# A nanobody against a Nocardia DUF2218 protein

The target is a DUF2218 domain-containing protein from Nocardia, or possibly one domain of it.

Target sequence: MPTLEARIPTDRPARYLRQFRTHAEAMASPRGRRLRAHAGNQHSPNTVQLRVEGTDDRTVAHFDPWGTCTLTATTNTLVIRLDAPDTTALDRLRDLITADLARFARGALTIEWNPIQFRTG

Starting nanobody, numbered sequentially: QVQLQESGGGLVQAGGSLRLSCAASGTISSFSVAGWYRQAPGKEREFVATIFGPDFTFYADSVKGRFTISRDNAKNTVYLQMNSLKPEDTAVYYCAVKESIFSADYYWGQGTQVTVSS

Backbone model:
Amino acid sequence: MPTLEARIPTDRPARYLRQFRTHAEAMASPRGRRLRAHAGNQHSPNTVQLRVEGTDDRTVAHFDPWGTCTLTATTNTLVIRLDAPDTTALDRLRDLITADLARFARGALTIEWNPIQFRTG
Amino acid sequence: QVQLQESGGGLVQAGGSLRLSCAASGTISSFSVAGWYRQAPGKEREFVATIFGPDFTFYADSVKGRFTISRDNAKNTVYLQMNSLKPEDTAVYYCAVKESIFSADYYWGQGTQVTVSS
């Protein structure tokens, strides 16, 4: 499974993980009003199903069927891991998260993505 | 500062369609997250749809298959296409944007009324 990891130095990794989790959970909630009327229209296959799970220091966001974004808060680092079924899906997730972090950091961070399974030395 | 203005609301019969627009005074491409929320009288504001980045879309179960969120960064606008409308969709609809999924604050619009009659 294609995989990338970025390590983001920060003095507030747990805070940023909680902010991500809170907003991802809000987007993932099945608690929208559940009426008996199902969608009648065909949907684009690009519609993503978002499911969020984890603990206070680790959040897994599933962007089905595109892949998974895992955030881990360590002492001084926010670790972001992306897992995807193919390289096209991985590139889409990478670009999504990279653009979001660039806005968050206002260009102050250079984000380096490293393959986990193919790293040498 | 960004200011958001919703438009496209109105009165429509059940089964009909409306397209909501949310125009920003700032650059909408500066925001990773844009979404639509709604509030019916006497109820809490609830999630309707979100677009994360250019095309990662998420929907409340109650609107899935009927509503489509999109964005046009060149026009600085977020859209909600609402099809197969039901009386239960009656609410004030609010546009919201956020710079990053990691940021704490949403910017909210003023809201637009959607009324679906039987």
């Amino acid at each position: 499974m294609p995989t990338l990891e970025a390590r983001i130095p920060t003095d507030r990794p747990a805070r940023y993980l909680r902010q991500f989790r809170t907003h991802a959970e809000a987007m993932a909630s099945p608690r929208g009003r559940r009426l008996r009327a199902h969608a009648g229209n065909q949907h684009s296959p690009n519609t993503v199903q978002l499911r969020v799970e984890g603990t206070d220091d680790r959040t897994v966001a599933h962007f089905d069927p595109w892949g998974t974004c895992t955030l881990t808060a360590t002492t001084n680092t926010l670790v972001i891991r992306l897992d995807a079924p193919d390289t096209t899906a991985l590139d889409r997730l990478r670009d999504l998260i990279t653009a979001d972090l660039a806005r968050f950091a206002r260009g102050a961070l250079t984000i380096e993505w490293n393959p986990i399974q193919f790293r040498t030395g | 500062q960004v200011q958001l203005q919703e438009s496209g609301g109105g009165l429509v019969q059940a089964g009909g369609s409306l397209r909501l627009s949310c125009a920003a005074s700032g650059t909408i491409s500066s925001f990773s997250v844009a979404g639509w929320y709604r509030q019916a009288p006497g109820k809490e504001r609830e999630f309707v749809a979100t677009i994360f980045g250019p095309d990662f879309t998420f929907y409340a179960d109650s609107v899935k298959g009927r509503f489509t969120i999109s964005r046009d960064n060149a026009k600085n606008t977020v859209y909600l296409q609402m099809n197969s409308l039901k009386p239960e969709d009656t609410a004030v609809y609010y546009c919201a944007v956020k710079e990053s999924i990691f940021s704490a604050d949403y910017y909210w619009g003023q809201g637009t009324q959607v009324t679906v009659s039987s």

All structures here are computed models, so every effect on binding is a prediction rather than a measurement.

## CDR2 and CDR3 at the target's helices

The F52R/S100W mutant probably binds much less strongly than the starting design, which serves as the reference. In the reference, Phe52 of CDR2 rests against the target's Phe63, Leu96 and Asp100, while Ser100 of CDR3 hydrogen-bonds to that aspartate beside target Phe104. The mutant has no reliable pose; charge at the first site or bulk at the second could be responsible.

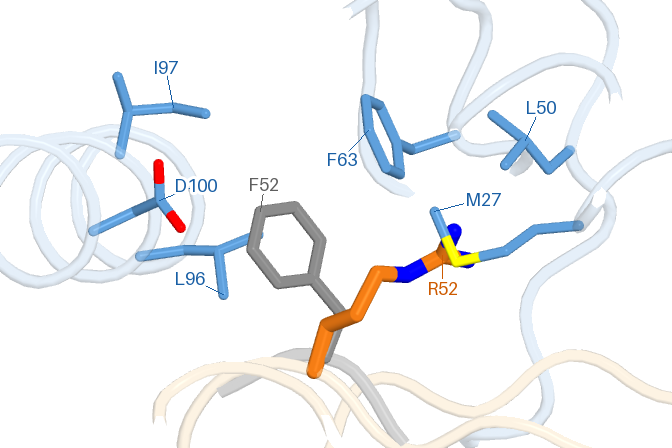
F52R overlaid on the reference pose near target Phe63, Leu96 and Asp100, with the old side chain gray, the new one orange and target residues blue. Only one of the repeated predictions is pictured each time, with dashes for its possible hydrogen bonds; the text counts only contacts that most of the models share.

The E99W mutant is built from the same reference and is predicted to be by far the weaker binder. It gives up a salt bridge between CDR3's Glu99 and target Arg106. A rigid indole may fit poorly here, but with no dependable model the cause stays open.

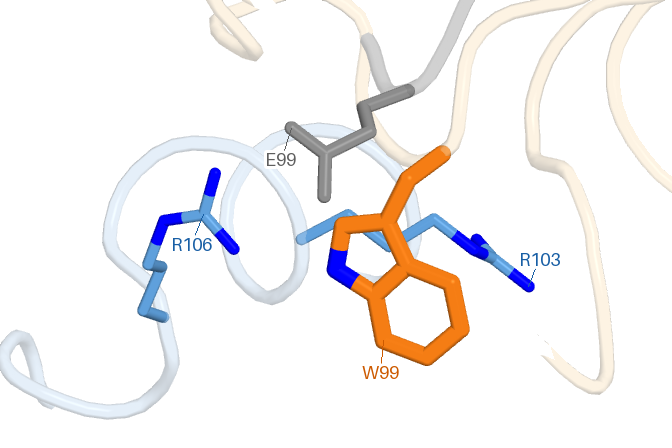
E99W overlaid on the reference pose, with target Arg103 and Arg106.

For F52S with A104P, the affinity forecast is a steep decline. Serine removes the binder's ring from target Phe63 and Leu96, and proline constrains CDR3 where Ala104 only grazes target Gln19 and His23. The complex is too uncertain to separate these effects.

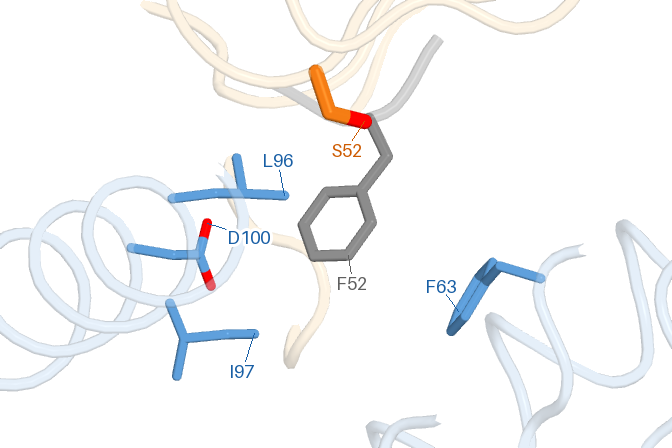
F52S with target Phe63, Leu96, Ile97 and Asp100.

Should the binder carry Y106R, its predicted affinity will hold about steady, so the reference stays. Binder Tyr106 has no lasting contact, whereas arginine hydrogen-bonds to target His23. The binder's Lys98 loses its own bond to that histidine, suggesting an exchange with little net gain.

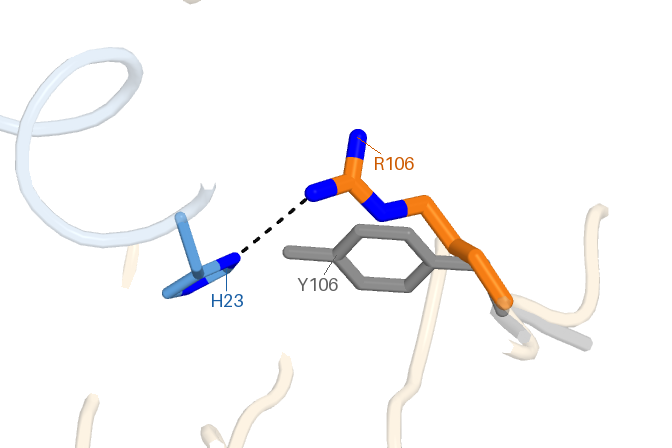
Y106R with target His23.

F56Q with E99Q is expected to lower affinity sharply, and the pose becomes uncertain. CDR2's Phe56 occupies a largely hydrophobic pocket formed by target Val48, Phe63, Trp66, Arg92, Leu93 and Leu96. A polar amide plausibly suits this pocket poorly, although the salt bridge from binder Glu99 is removed too.

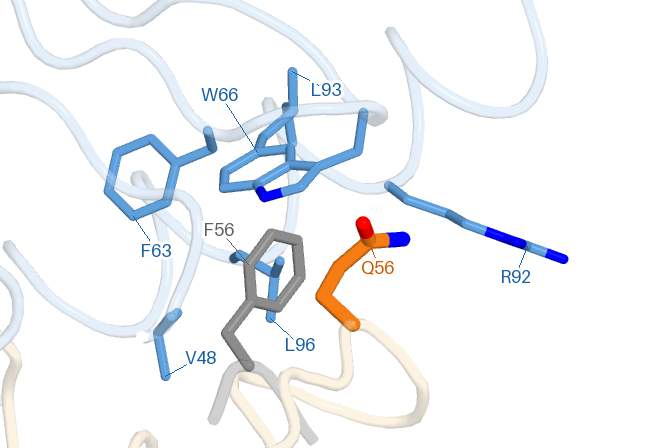
F56Q with target Val48, Phe63, Trp66, Arg92, Leu93 and Leu96.

## The surface around target His23, Met27 and Asp100

Carrying F31M and K98E, the binder is greatly impaired in predicted binding. Its Phe31, in CDR1, merely brushes target Arg103, but Lys98 both lies against His23 and hydrogen-bonds to it. The shorter, oppositely charged glutamate is the likelier culprit, though no trustworthy pose confirms this.

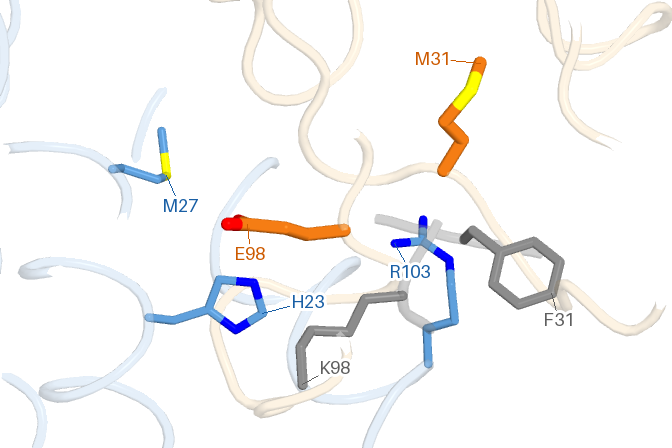
K98E and F31M with target His23, Met27 and Arg103.

The F52D mutant probably binds much less strongly, and it cannot be placed with confidence. This single replacement isolates binder position 52. Aspartate presumably fails to cover target Phe63 and Leu96 as the ring does, while bringing negative charge near Asp100.

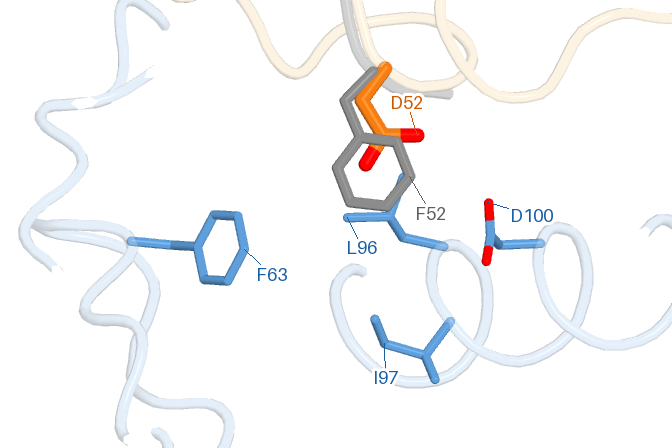
F52D overlaid on the reference pose, with target Phe63, Leu96, Ile97 and Asp100.

Built from the reference, the T50W/Y59D mutant is computed to be the weaker binder. In CDR2, Thr50 touches target Met27 and Tyr59 leans on target Thr47. Crowding at the former or lost packing at the latter could explain the decline, but the model is unreliable.

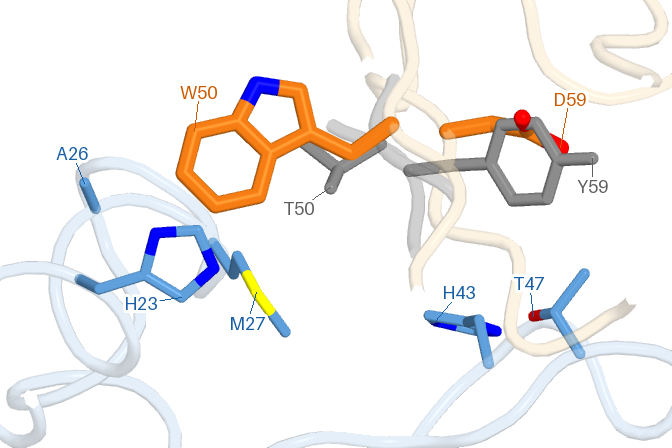
T50W and Y59D with target His23, Ala26, Met27, His43 and Thr47.

The affinity forecast for S100T is a large drop from the reference, with no settled pose. Threonine retains the hydroxyl with which binder Ser100 bonds to target Asp100, adding only a methyl group. The space beside target Phe104 may be too tight for a branched side chain.

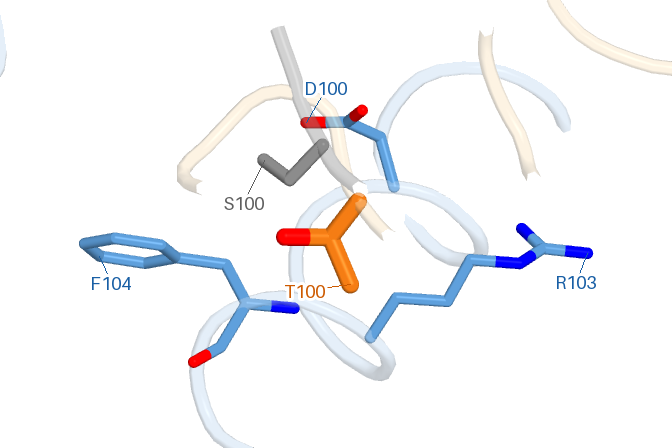
S100T overlaid on the reference pose, with target Asp100, Arg103 and Phe104.

## CDR3 and the target's arginines

Should the binder carry E99R, its predicted affinity will rise, and this mutant becomes the reference. The salt bridge to target Arg106 gives way to packing against Arg103. The bridge is therefore dispensable, and its loss alone is unlikely to explain E99W. A long, flexible side chain may lie along Arg103 better than an indole can, although the contacts do not fully explain a gain from placing positive charge among arginines.

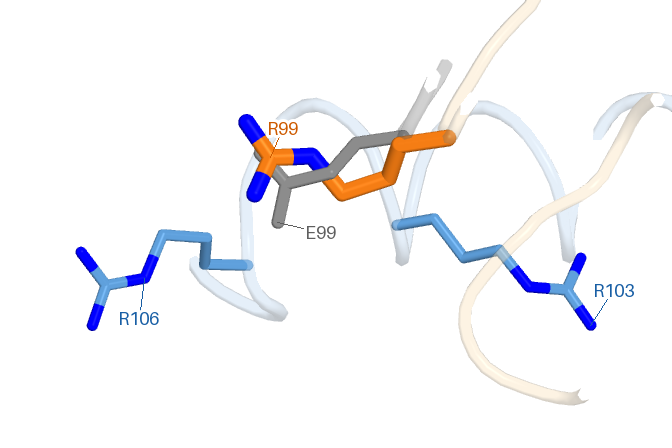
E99R with target Arg103 and Arg106.

## The hydrophobic pockets and their rims

S32Q with F102I is expected to lower affinity greatly, leaving no credible pose. CDR1's Ser32 hydrogen-bonds to target Asp100 and Arg103, while CDR3's Phe102 sits among target Tyr16, Phe20, Leu71, Leu101 and Phe104. Isoleucine probably fills this aromatic pocket less well, but the longer glutamine may contribute.

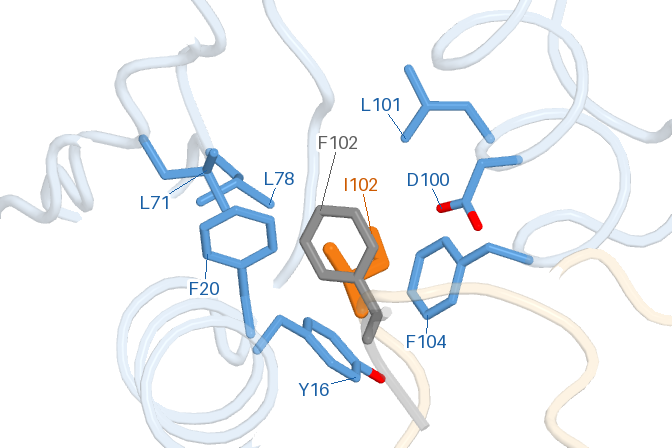
F102I with target Tyr16, Phe20, Leu71, Leu101 and Phe104.

Carrying F56M and A104P, the binder is impaired in predicted binding. Methionine keeps the ring's contacts with target Trp66 and Leu96 and reaches Val48 and Phe63, but leaves Arg92 and Leu93. The proline, like the alanine before it, hardly meets target His23. Either altered pocket filling or a stiffer CDR3 could be at fault.

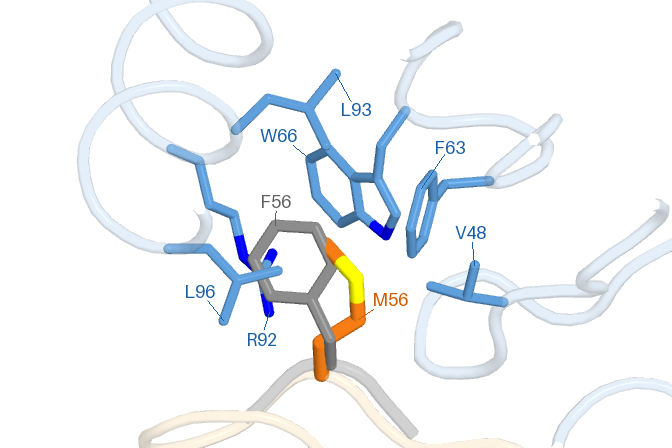
F56M with target Val48, Phe63, Trp66, Arg92, Leu93 and Leu96.

The F56D mutant probably binds far less strongly, and its placement is uncertain. Binder Phe56 lies against target Trp66, Arg92, Leu93 and Leu96. Burying a carboxylate there is likely to cost more than the nearby arginine can repay, consistent with a preference for a large nonpolar group.

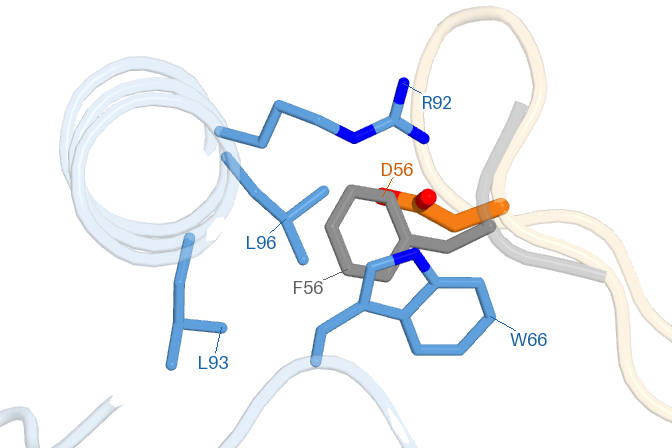
F56D overlaid on the reference pose, with target Trp66, Arg92, Leu93 and Leu96.

The F52Y/I101M mutant is predicted to be a stronger binder than the reference, and takes its place. Tyr52 preserves the ring's contacts with target Phe63, Leu96 and Asp100, loses Met27, and adds a hydrogen bond to Asp100. In CDR3, Met101 covers target Phe20, His23, Ala24 and Met27 as isoleucine does, and gains a main-chain bond with Phe20 while losing one to His23. The added hydroxyl and the more flexible side chain may both help; neither is tested alone.

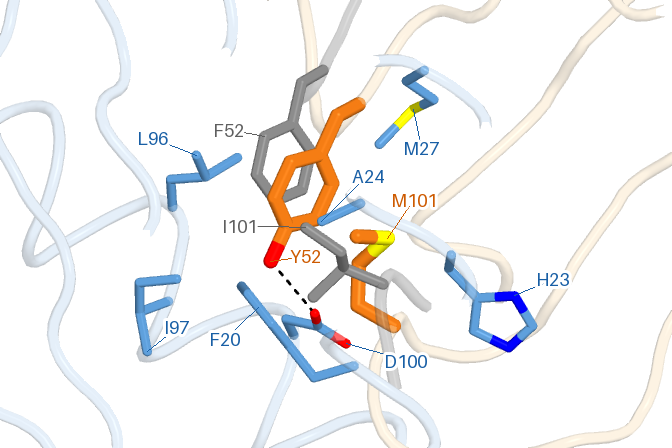
I101M and F52Y with target Phe20, His23, Ala24, Met27, Leu96 and Asp100.

## The CDR2 backbone and a target loop

For S32G with T57L, the forecast is improved affinity, and both replacements are carried forward. Binder Leu57 gives up threonine's hydrogen bond to target Thr47, keeps the main-chain pairing with Val48, and adds both main-chain pairing and packing with Asn46. Gly32 surrenders serine's bonds to target Asp100 and Arg103, while binder Ser100 gains one to the Asp100 backbone. Longer pairing along the loop may outweigh the losses, or glycine may let CDR3 settle.

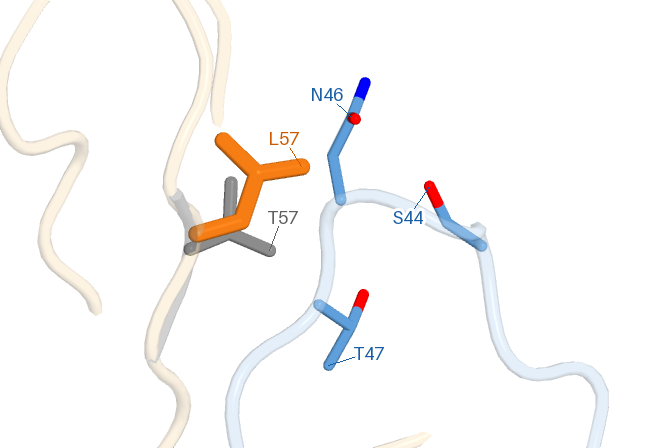
T57L with target Ser44, Asn46 and Thr47.

## Either side of target Asp100

Should the binder carry Y52P and F102P, its predicted affinity will fall steeply. Two rings disappear, one from beside target Phe63 and Leu96, the other from the pocket lined by Tyr16, Phe20 and Phe104. Proline also restricts the backbone and cannot donate a hydrogen bond. No convincing pose emerges to apportion the loss.

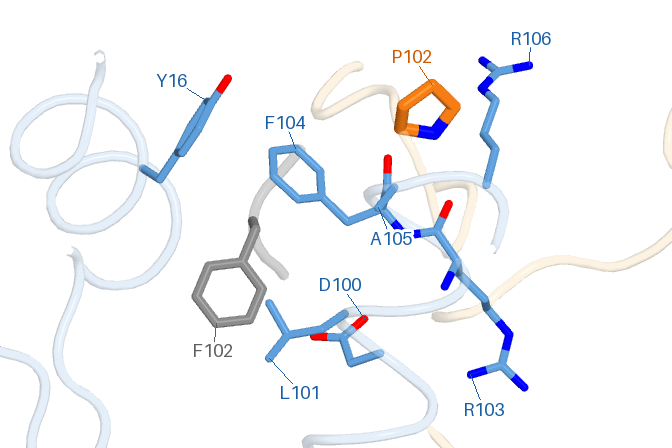
F102P overlaid on the reference pose, with target Tyr16, Leu101 and Phe104.

G32R with S100N is expected to lower affinity. Binder Arg32 forms a salt bridge with target Asp100 and bonds to the Leu96 backbone, contacts that glycine lacks. However, Asn100 loses serine's bond to the target's Asp100 side chain and its contact with Phe104, and binder Arg99 leaves Arg103. The larger residues may displace CDR3, so that even a new salt bridge brings no net benefit.

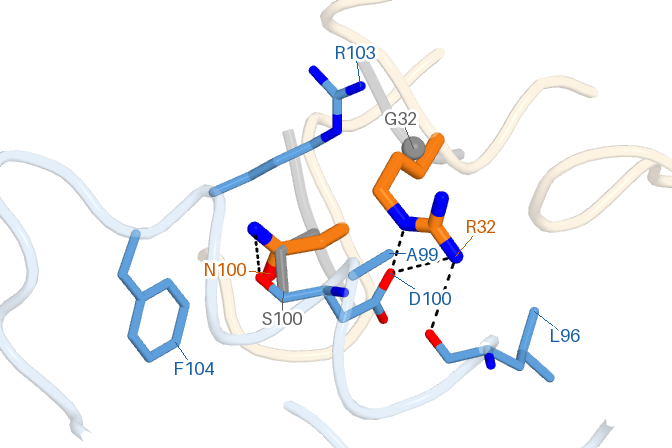
S100N and G32R with target Leu96, Asp100, Arg103 and Phe104.

Carrying Y52K and F102M, the binder is severely impaired in predicted binding, with no well-defined pose. Flexible chains replace the rings that meet target Phe63 and Phe20, respectively. As with arginine at binder position 52, the chance to pair with target Asp100 does not appear to compensate, though the methionine confounds the comparison.

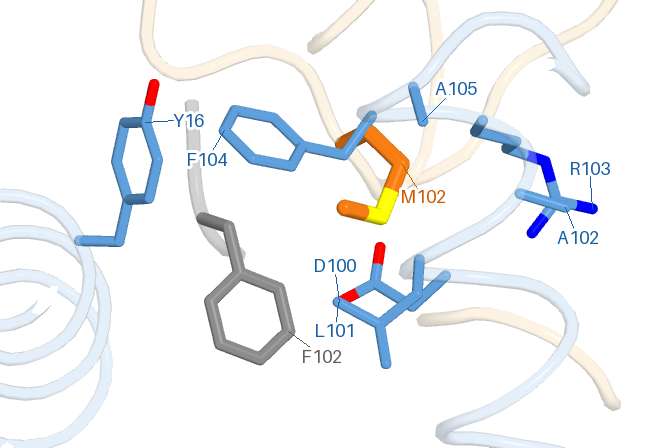
F102M overlaid on the reference pose, with target Tyr16, Leu101 and Phe104.

## The margins of the interface

The Y59F/Y106H mutant probably binds about as strongly as the reference, which is retained. Binder Phe59 rests on target Thr47 just as tyrosine does, suggesting that the hydroxyl matters little. At binder position 106, both residues only skim target His23.

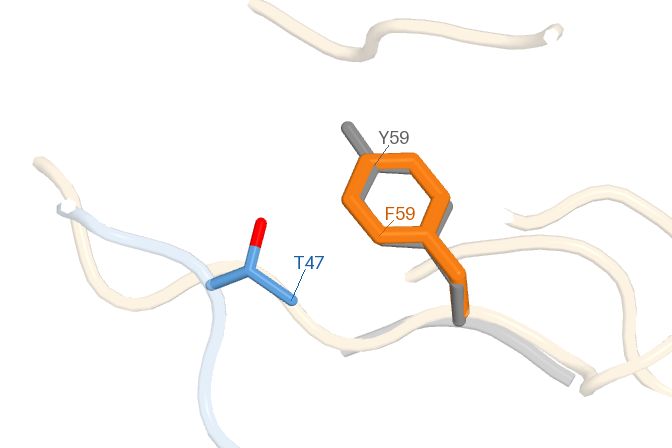
Y59F with target Thr47.

## What the target asks of a binder

The best design combines S32G, F52Y, T57L, E99R and I101M. It is modelled with confidence and is predicted to bind far better than the starting nanobody.

Final sequence: QVQLQESGGGLVQAGGSLRLSCAASGTISSFGVAGWYRQAPGKEREFVATIYGPDFLFYADSVKGRFTISRDNAKNTVYLQMNSLKPEDTAVYYCAVKRSMFSADYYWGQGTQVTVSS

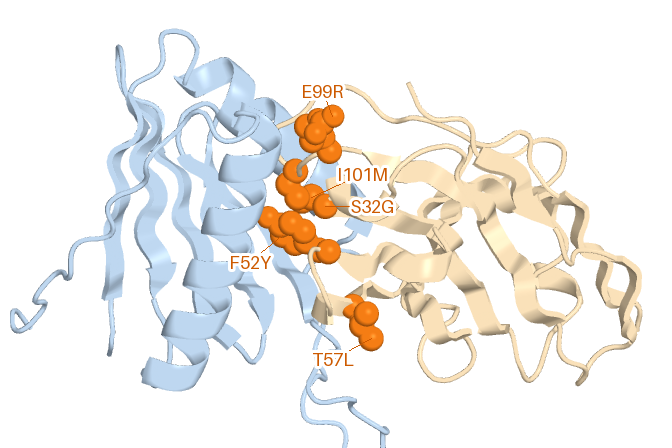
The final complex, with the target pale blue, the binder pale orange and side chains that differ from the start as orange spheres.

The predictions favor an aromatic core. Binder Tyr52, Phe56 and the untested Phe58 surround target Phe63, while Phe102 enters the pocket at target Tyr16, Phe20 and Phe104. Every mutant that removes the ring at 52, 56 or 102 fares worse, although position 102 is never changed alone.

Around this core, the models favor a small serine at binder position 100 to bond with target Asp100, and arginine at 99 to lie against Arg103. Lys98 stays beside target His23. Methionine at 101, leucine at 57 and glycine at 32 are supported only as members of pairs, while position 106 and the hydroxyl of Tyr59 appear permissive.

The replacements to avoid, on these predictions, are charged or small residues in place of the core rings, larger residues at binder position 100, and tryptophan at 99. Close nonpolar fit and backbone hydrogen bonding appear to count for more on this target than added salt bridges.